Biochemist: The site on this target, an L,D-TPase catalytic domain-containing protein from Alphaproteobacteria, is mostly loops, with a few greasy side chains among many charged ones. A nanobody has to cover the former without burying the latter unpaired.

The target sequence is: MVNLVLTSPTTLMFGTKEYPCATGLGGIKEAKVEGDKATPAGIFGLRYIFYRPDKVETAPSNRLSCRQLTKNDGWCDDPKDPRYNNHIRLPYHARHEKLWREEDDVYDIIVVTTHNSMPVIPNNGSAIFLHVARENYVPTEGCIALSKPDLLEILKGVVPSTQLIVPKL

The starting nanobody is: EVQLVESGGGLVQPGGSLRLSCAASGGIGSDDIMGWFRQAPGKEREFVAAIDWKDGPTAYADSVKGRFTISADNSKNTAYLQMNSLKPEDTAVYYCAKYNFRSHFDWGQGTLVTVSS

Backbone model:
Amino acid sequence: MVNLVLTSPTTLMFGTKEYPCATGLGGIKEAKVEGDKATPAGIFGLRYIFYRPDKVETAPSNRLSCRQLTKNDGWCDDPKDPRYNNHIRLPYHARHEKLWREEDDVYDIIVVTTHNSMPVIPNNGSAIFLHVARENYVPTEGCIALSKPDLLEILKGVVPSTQLIVPKL
Amino acid sequence: EVQLVESGGGLVQPGGSLRLSCAASGGIGSDDIMGWFRQAPGKEREFVAAIDWKDGPTAYADSVKGRFTISADNSKNTAYLQMNSLKPEDTAVYYCAKYNFRSHFDWGQGTLVTVSS
């Protein structure tokens, strides 16, 4: 029970256990491009976790680094910016997401992956996280989303060597 | 405020086809997603299909892939769900929704599809 494996656009395996999930509206693609709404195929690591301290009572993992979100945390998605696909502090001059969401709970827990990092390649996609699913597991903009209870359960079992495996589907 | 009105539901035999329509008042923006969902008696509402209004990427639930096709007519502000090879397990109230990745859903009232011999 070491790795996360996406076995269909709607099913994520952790070891022998299946979890319903949502993936990108654009399907699974090897050659993801910024804005294409696709979930990238590949093998990725799990880097660290952001969580809402007002909505998630304790750090989701004692094995991965956990950071409390603030209203000043953002994520740069501007392919022309030097901080593309990196955490940034608000206010910020380039195009970005705000990670503190008011309208929903999708970023109550954010697992940052190694997709398009070390090095970051402009326009190859940004902000590919594991996060909390919206109602009815509607397709995402490319992230893999699970219910909050399922994501919390998974995060109890992940370790720094855990991989997220997204086959071509 | 947008209103979504579904139509095209009805009774059909297994193996048959239906075409659902979802007409939106007030327009559909370039960032909007149009989706079809369904709820069978005693079950939770489930995702069926979605279409990105501007660029046309589509997604389907595994249970309907290859049988159902979502499409859009921008000039009529209407999304469609073509349902082929219908099975009794497709029996449900079908709901249209309009949303984007940053907003709450706007829901239609639903249209009943019954698949039985």

Structural biologist: Every structure and binding effect here is computed rather than measured. Numbering runs sequentially along each chain, not by an antibody scheme.

Biochemist: Does changing the binder's phenylalanine 105 to leucine improve binding?

Structural biologist: No, predicted binding is about the same, so the start remains the running best. In CDR3, Phe105 rests against the target's Glu135 and Val138. Leucine only grazes them, but new contacts from the binder's Tyr99 and Trp107 may compensate.

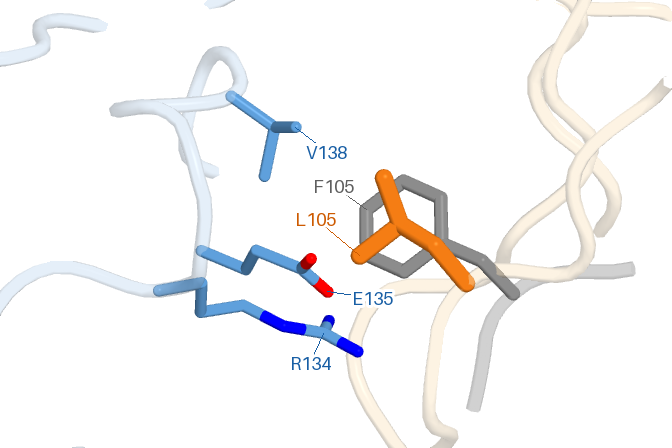
Phenylalanine 105 to leucine beside the target's Arg134, Glu135 and Val138, with the old side chain gray, the new orange and target residues blue. The close-ups each come from a single predicted structure, whose polar contacts are dashed; a bond that most other predictions lack is treated as absent in the text.

Biochemist: Is binding gained or reduced with phenylalanine 105 to tryptophan?

Structural biologist: Sharply reduced, in the prediction, and no reliable pose emerges. Since leucine is tolerated, the larger ring may simply be too bulky here.

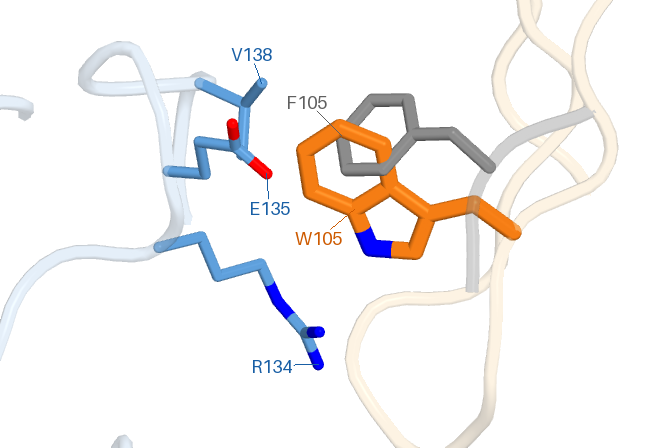
Phenylalanine 105 to tryptophan, with the target's Arg134, Glu135 and Val138.

Biochemist: Does isoleucine 33 to leucine retain, exceed or fall short of the running best?

Structural biologist: It is predicted to fall short. Ile33 in CDR1 lies against the target's Leu25. The mutant cannot be placed with confidence, so contacts don't explain the cost of this small change in shape.

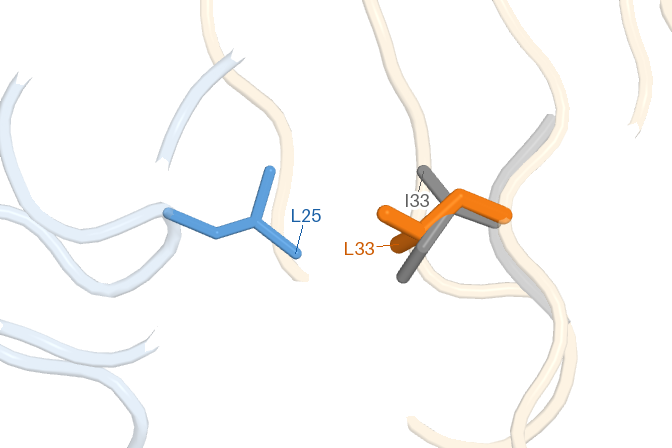
Isoleucine 33 to leucine, with the target's Leu25.

Biochemist: Is phenylalanine 101 to leucine an improvement?

Structural biologist: No, a large predicted regression, with no dependable pose. Phe101 in CDR3 nestles against the target's Leu25, Lys37, Thr140 and Glu141, while its backbone hydrogen-bonds to the target's Arg101 and Arg134. Leucine probably cannot fill the space a flat ring does.

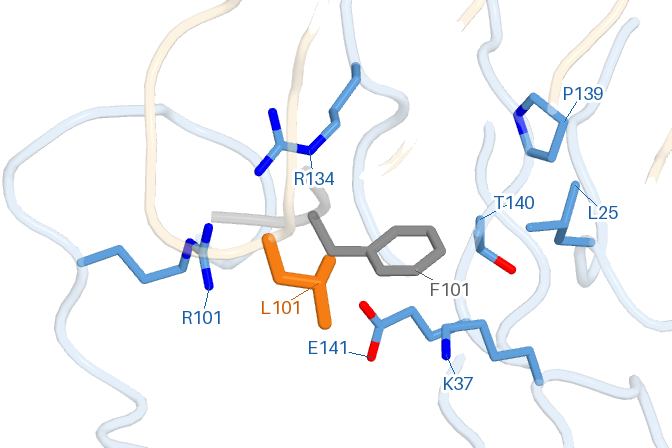
Phenylalanine 101 to leucine, among target residues including Leu25, Lys37, Thr140 and Glu141.

Biochemist: Do we gain or lose binding with proline 57 to isoleucine?

Structural biologist: The prediction is a gain, making this the running best. Pro57 in CDR2 only skims the target's Leu25 and Gly26, whereas isoleucine packs against Leu25. The binder's Asp55 also gains a salt bridge to the target's Lys37. Both better hydrophobic cover and a resettled loop could contribute.

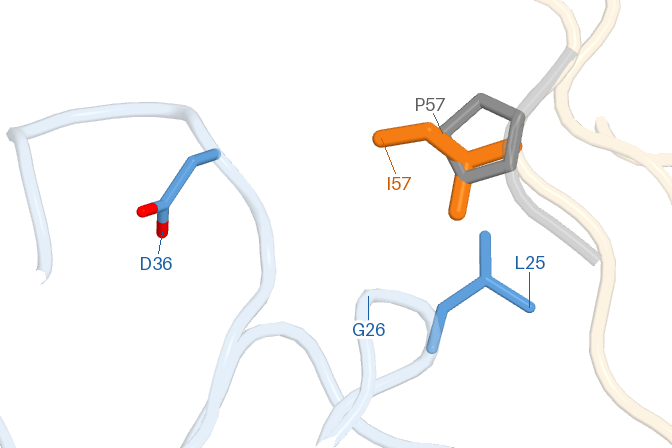
Proline 57 to isoleucine, with the target's Leu25, Gly26 and Asp36.

Biochemist: With Ile57 in place, how does arginine 102 to tyrosine compare?

Structural biologist: Its modelled binding falls short. Arg102 in CDR3 forms salt bridges with the target's Glu97 and Glu141, despite the like charge of the target's Arg101 nearby. Tyrosine offers just a hydrogen bond to Glu141, probably a poor exchange in this acidic patch.

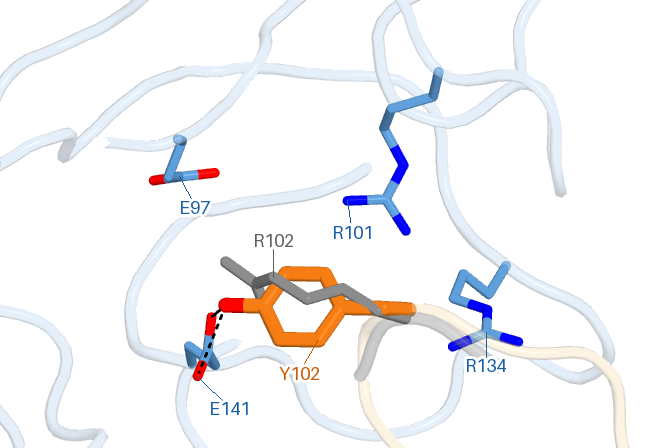
Arginine 102 to tyrosine, with the target's Glu97, Arg101, Arg134 and Glu141.

Biochemist: Does it help to combine aspartate 52 to asparagine, aspartate 55 to glycine and tyrosine 99 to isoleucine?

Structural biologist: No, predicted binding is far worse, and the pose is uncertain. Both CDR2 aspartates pair with the target's Lys37, and Tyr99 in CDR3 leans on its Val138. Removing the lysine's charge partners is a plausible cause, but no edit is tested alone.

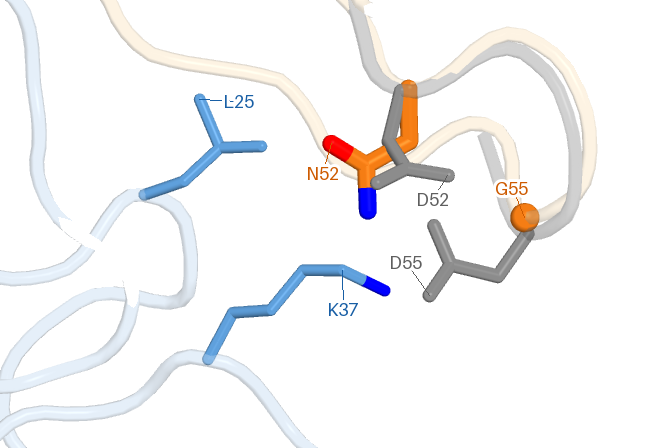
Aspartate 52 to asparagine and aspartate 55 to glycine, laid onto the earlier design's pose near the target's Leu25 and Lys37.

Biochemist: Is binding gained or reduced by phenylalanine 101 to leucine on the Ile57 background?

Structural biologist: Greatly reduced, by the prediction, again without a trustworthy pose. Ile57's packing on the target's Leu25 apparently cannot replace the ring's broader contacts.

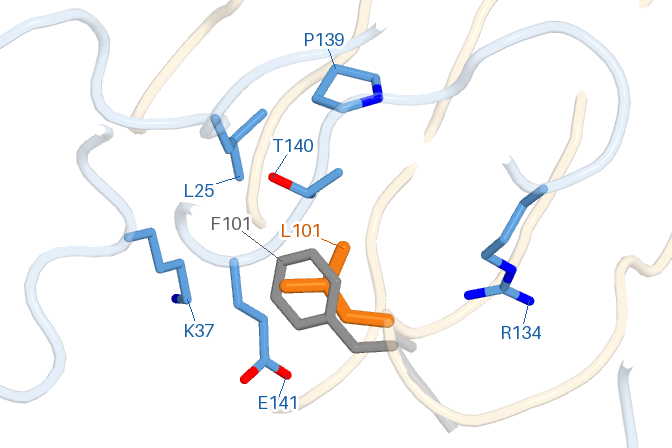
Phenylalanine 101 to leucine, with the target's Leu25, Lys37, Arg134 and Pro139 to Glu141.

Biochemist: Where does asparagine 100 to threonine stand against the running best?

Structural biologist: It exceeds it in predicted binding and takes its place. Either residue at this CDR3 position hydrogen-bonds to the target's Arg134 through its backbone. Elsewhere, the binder's framework Arg45 gains a salt bridge to the target's Glu135, and Arg102 packs against the target's Glu97, though the binder's Ala59 leaves the target's Leu25. The benefit looks indirect, perhaps from branched threonine steadying the loop.

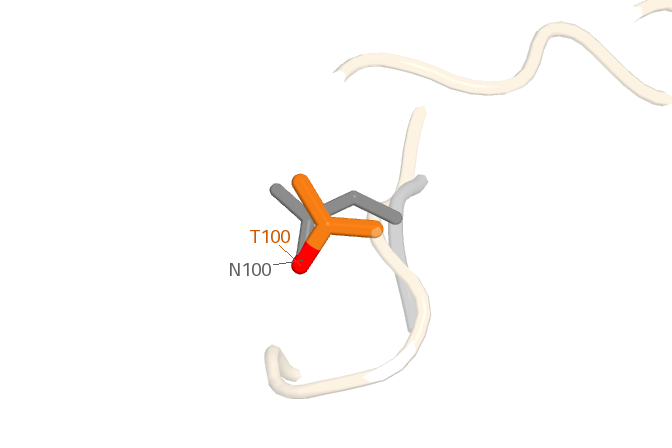
Asparagine 100 to threonine, with no target residue close enough to be drawn.

Biochemist: Keeping Thr100, do tyrosine 99 to lysine, serine 103 to glutamate and histidine 104 to asparagine improve things?

Structural biologist: No, together they give a large predicted regression and no convincing pose. In the running best, Tyr99 brushes the target's Arg134 and Val138, Ser103's backbone bonds to that arginine, and His104 packs and hydrogen-bonds against the target's Glu103. New charges might disturb CDR3, but the edits' effects can't be separated.

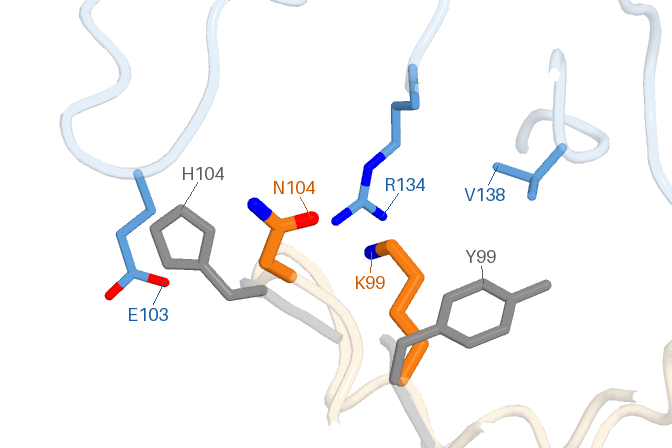
Histidine 104 to asparagine and tyrosine 99 to lysine, laid onto the earlier design's pose near the target's Glu103, Arg134 and Val138.

Biochemist: Is phenylalanine 101 to proline a gain or a loss?

Structural biologist: A heavy predicted loss, with no pose to rely on. Proline removes the aromatic ring and the backbone NH, so both packing and hydrogen bonding could suffer.

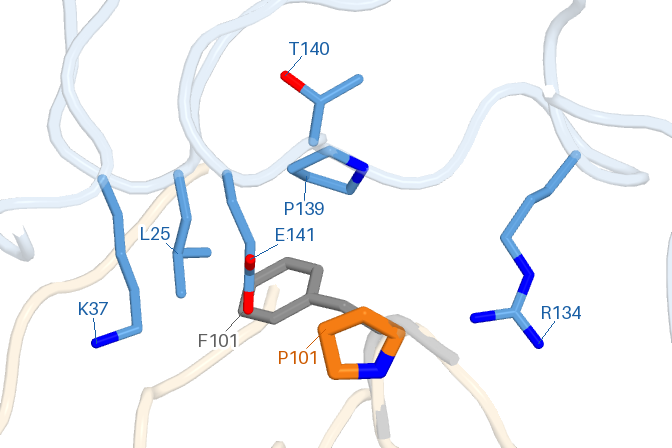
Phenylalanine 101 to proline, among target residues including Lys37, Arg134 and Glu141.

Biochemist: Do isoleucine 33 to valine, aspartate 55 to leucine and arginine 102 to lysine together match the running best?

Structural biologist: They are predicted to fall short. Neither residue at position 33 makes steady target contact here. Leu55 gives up the salt bridge to the target's Lys37, and the binder's Asp52 stops packing against it. Lys102, though still positive, loses arginine's pairing with the target's Glu97. Either lost charge pair could matter.

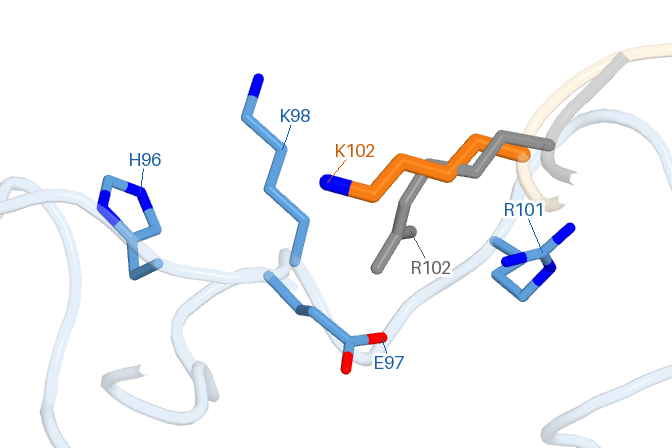
Arginine 102 to lysine, with the target's His96, Glu97, Lys98 and Arg101.

Biochemist: With both Ile57 and Thr100 present, is phenylalanine 101 to leucine an improvement?

Structural biologist: No, it is again predicted to be far worse and cannot be reliably placed. The need for the ring seems to persist as its neighbors change.

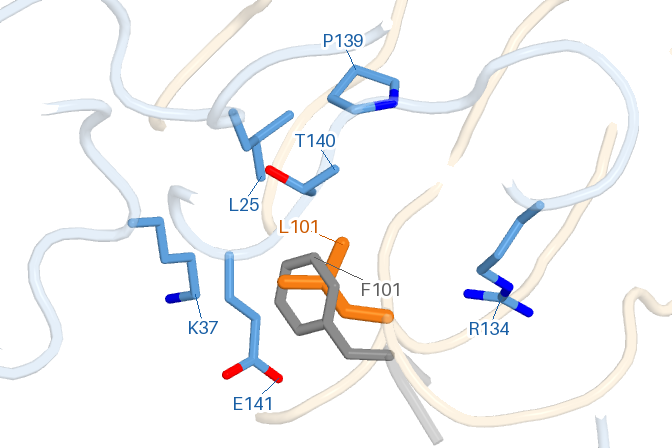
Phenylalanine 101 to leucine, near the target's Leu25, Lys37, Thr140 and Glu141.

Biochemist: Is binding gained or reduced with phenylalanine 101 to arginine?

Structural biologist: Greatly reduced in the model, although a pose does form. The new arginine keeps the backbone hydrogen bonds and pairs with the target's Glu97, but abandons its Leu25, Lys37 and Thr140. The binder's Arg45 and Asp55 also lose their salt bridges. Fresh contacts, including some from the binder's Ile33 and Ile57, apparently cannot make up for that.

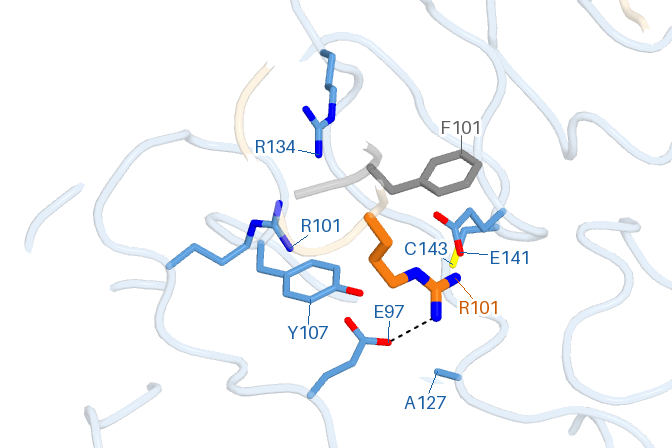
Phenylalanine 101 to arginine, among target residues including Glu97, Arg101, Arg134 and Glu141.

Biochemist: Do isoleucine 33 to leucine, methionine 34 to isoleucine and histidine 104 to proline together retain, exceed or fall short of the running best?

Structural biologist: They exceed it in predicted binding and are carried forward. Leu33 reaches the target's Leu25, which Ile33 no longer touches steadily, and the binder's Ala59 returns there too. Position 34 in CDR1 makes no steady contact either way. Pro104 gives up histidine's hold on the target's Glu103, but may stiffen CDR3. No single edit earns the credit, especially as Leu33 alone does worse in the starting design.

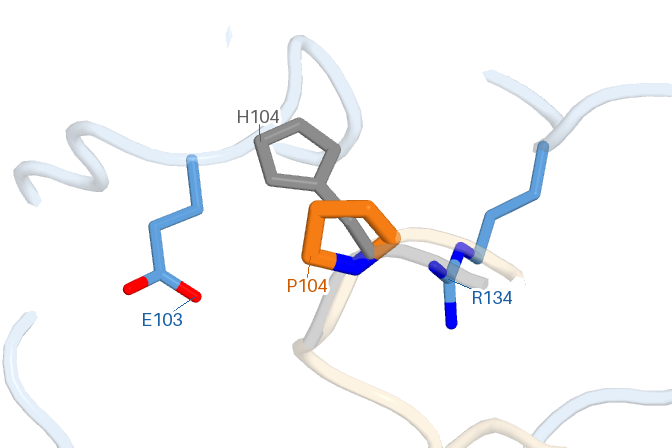
Histidine 104 to proline, with the target's Glu103 and Arg134.

Biochemist: Which design is best overall?

Structural biologist: That one, carrying Leu33, Ile34, Ile57, Thr100 and Pro104. Its interface is confidently modelled, and its predicted binding is far better than the start's.

Its sequence is: EVQLVESGGGLVQPGGSLRLSCAASGGIGSDDLIGWFRQAPGKEREFVAAIDWKDGITAYADSVKGRFTISADNSKNTAYLQMNSLKPEDTAVYYCAKYTFRSPFDWGQGTLVTVSS

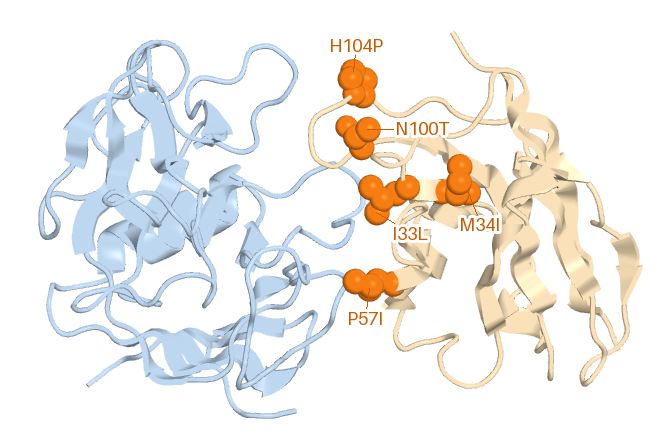
The final complex, with the target pale blue, the binder pale orange and side chains that differ from the start as orange spheres.

Biochemist: So what does this target want from a binder?

Structural biologist: The predictions favor phenylalanine at binder position 101, against the target's Lys37, Thr140 and Glu141, with CDR3 backbone bonds from positions 100, 101 and 103 to its Arg134. Threonine is preferred to asparagine at 100. The binder's Leu33, Ile57 and Ala59 cover the target's Leu25, while framework Phe37 and Phe47 and CDR3's Phe105 lie along the target's stretch from Arg134 to Pro139.

Around that packing, they favor matched charges: binder aspartates at 52 and 55 for the target's Lys37, arginine at 102 for its Glu97 and Glu141, and arginine at 45 for its Glu135. They disfavor leucine, proline or arginine at 101, tryptophan at 105, tyrosine at 102, and combinations that strip away the acidic partners of the target's Lys37.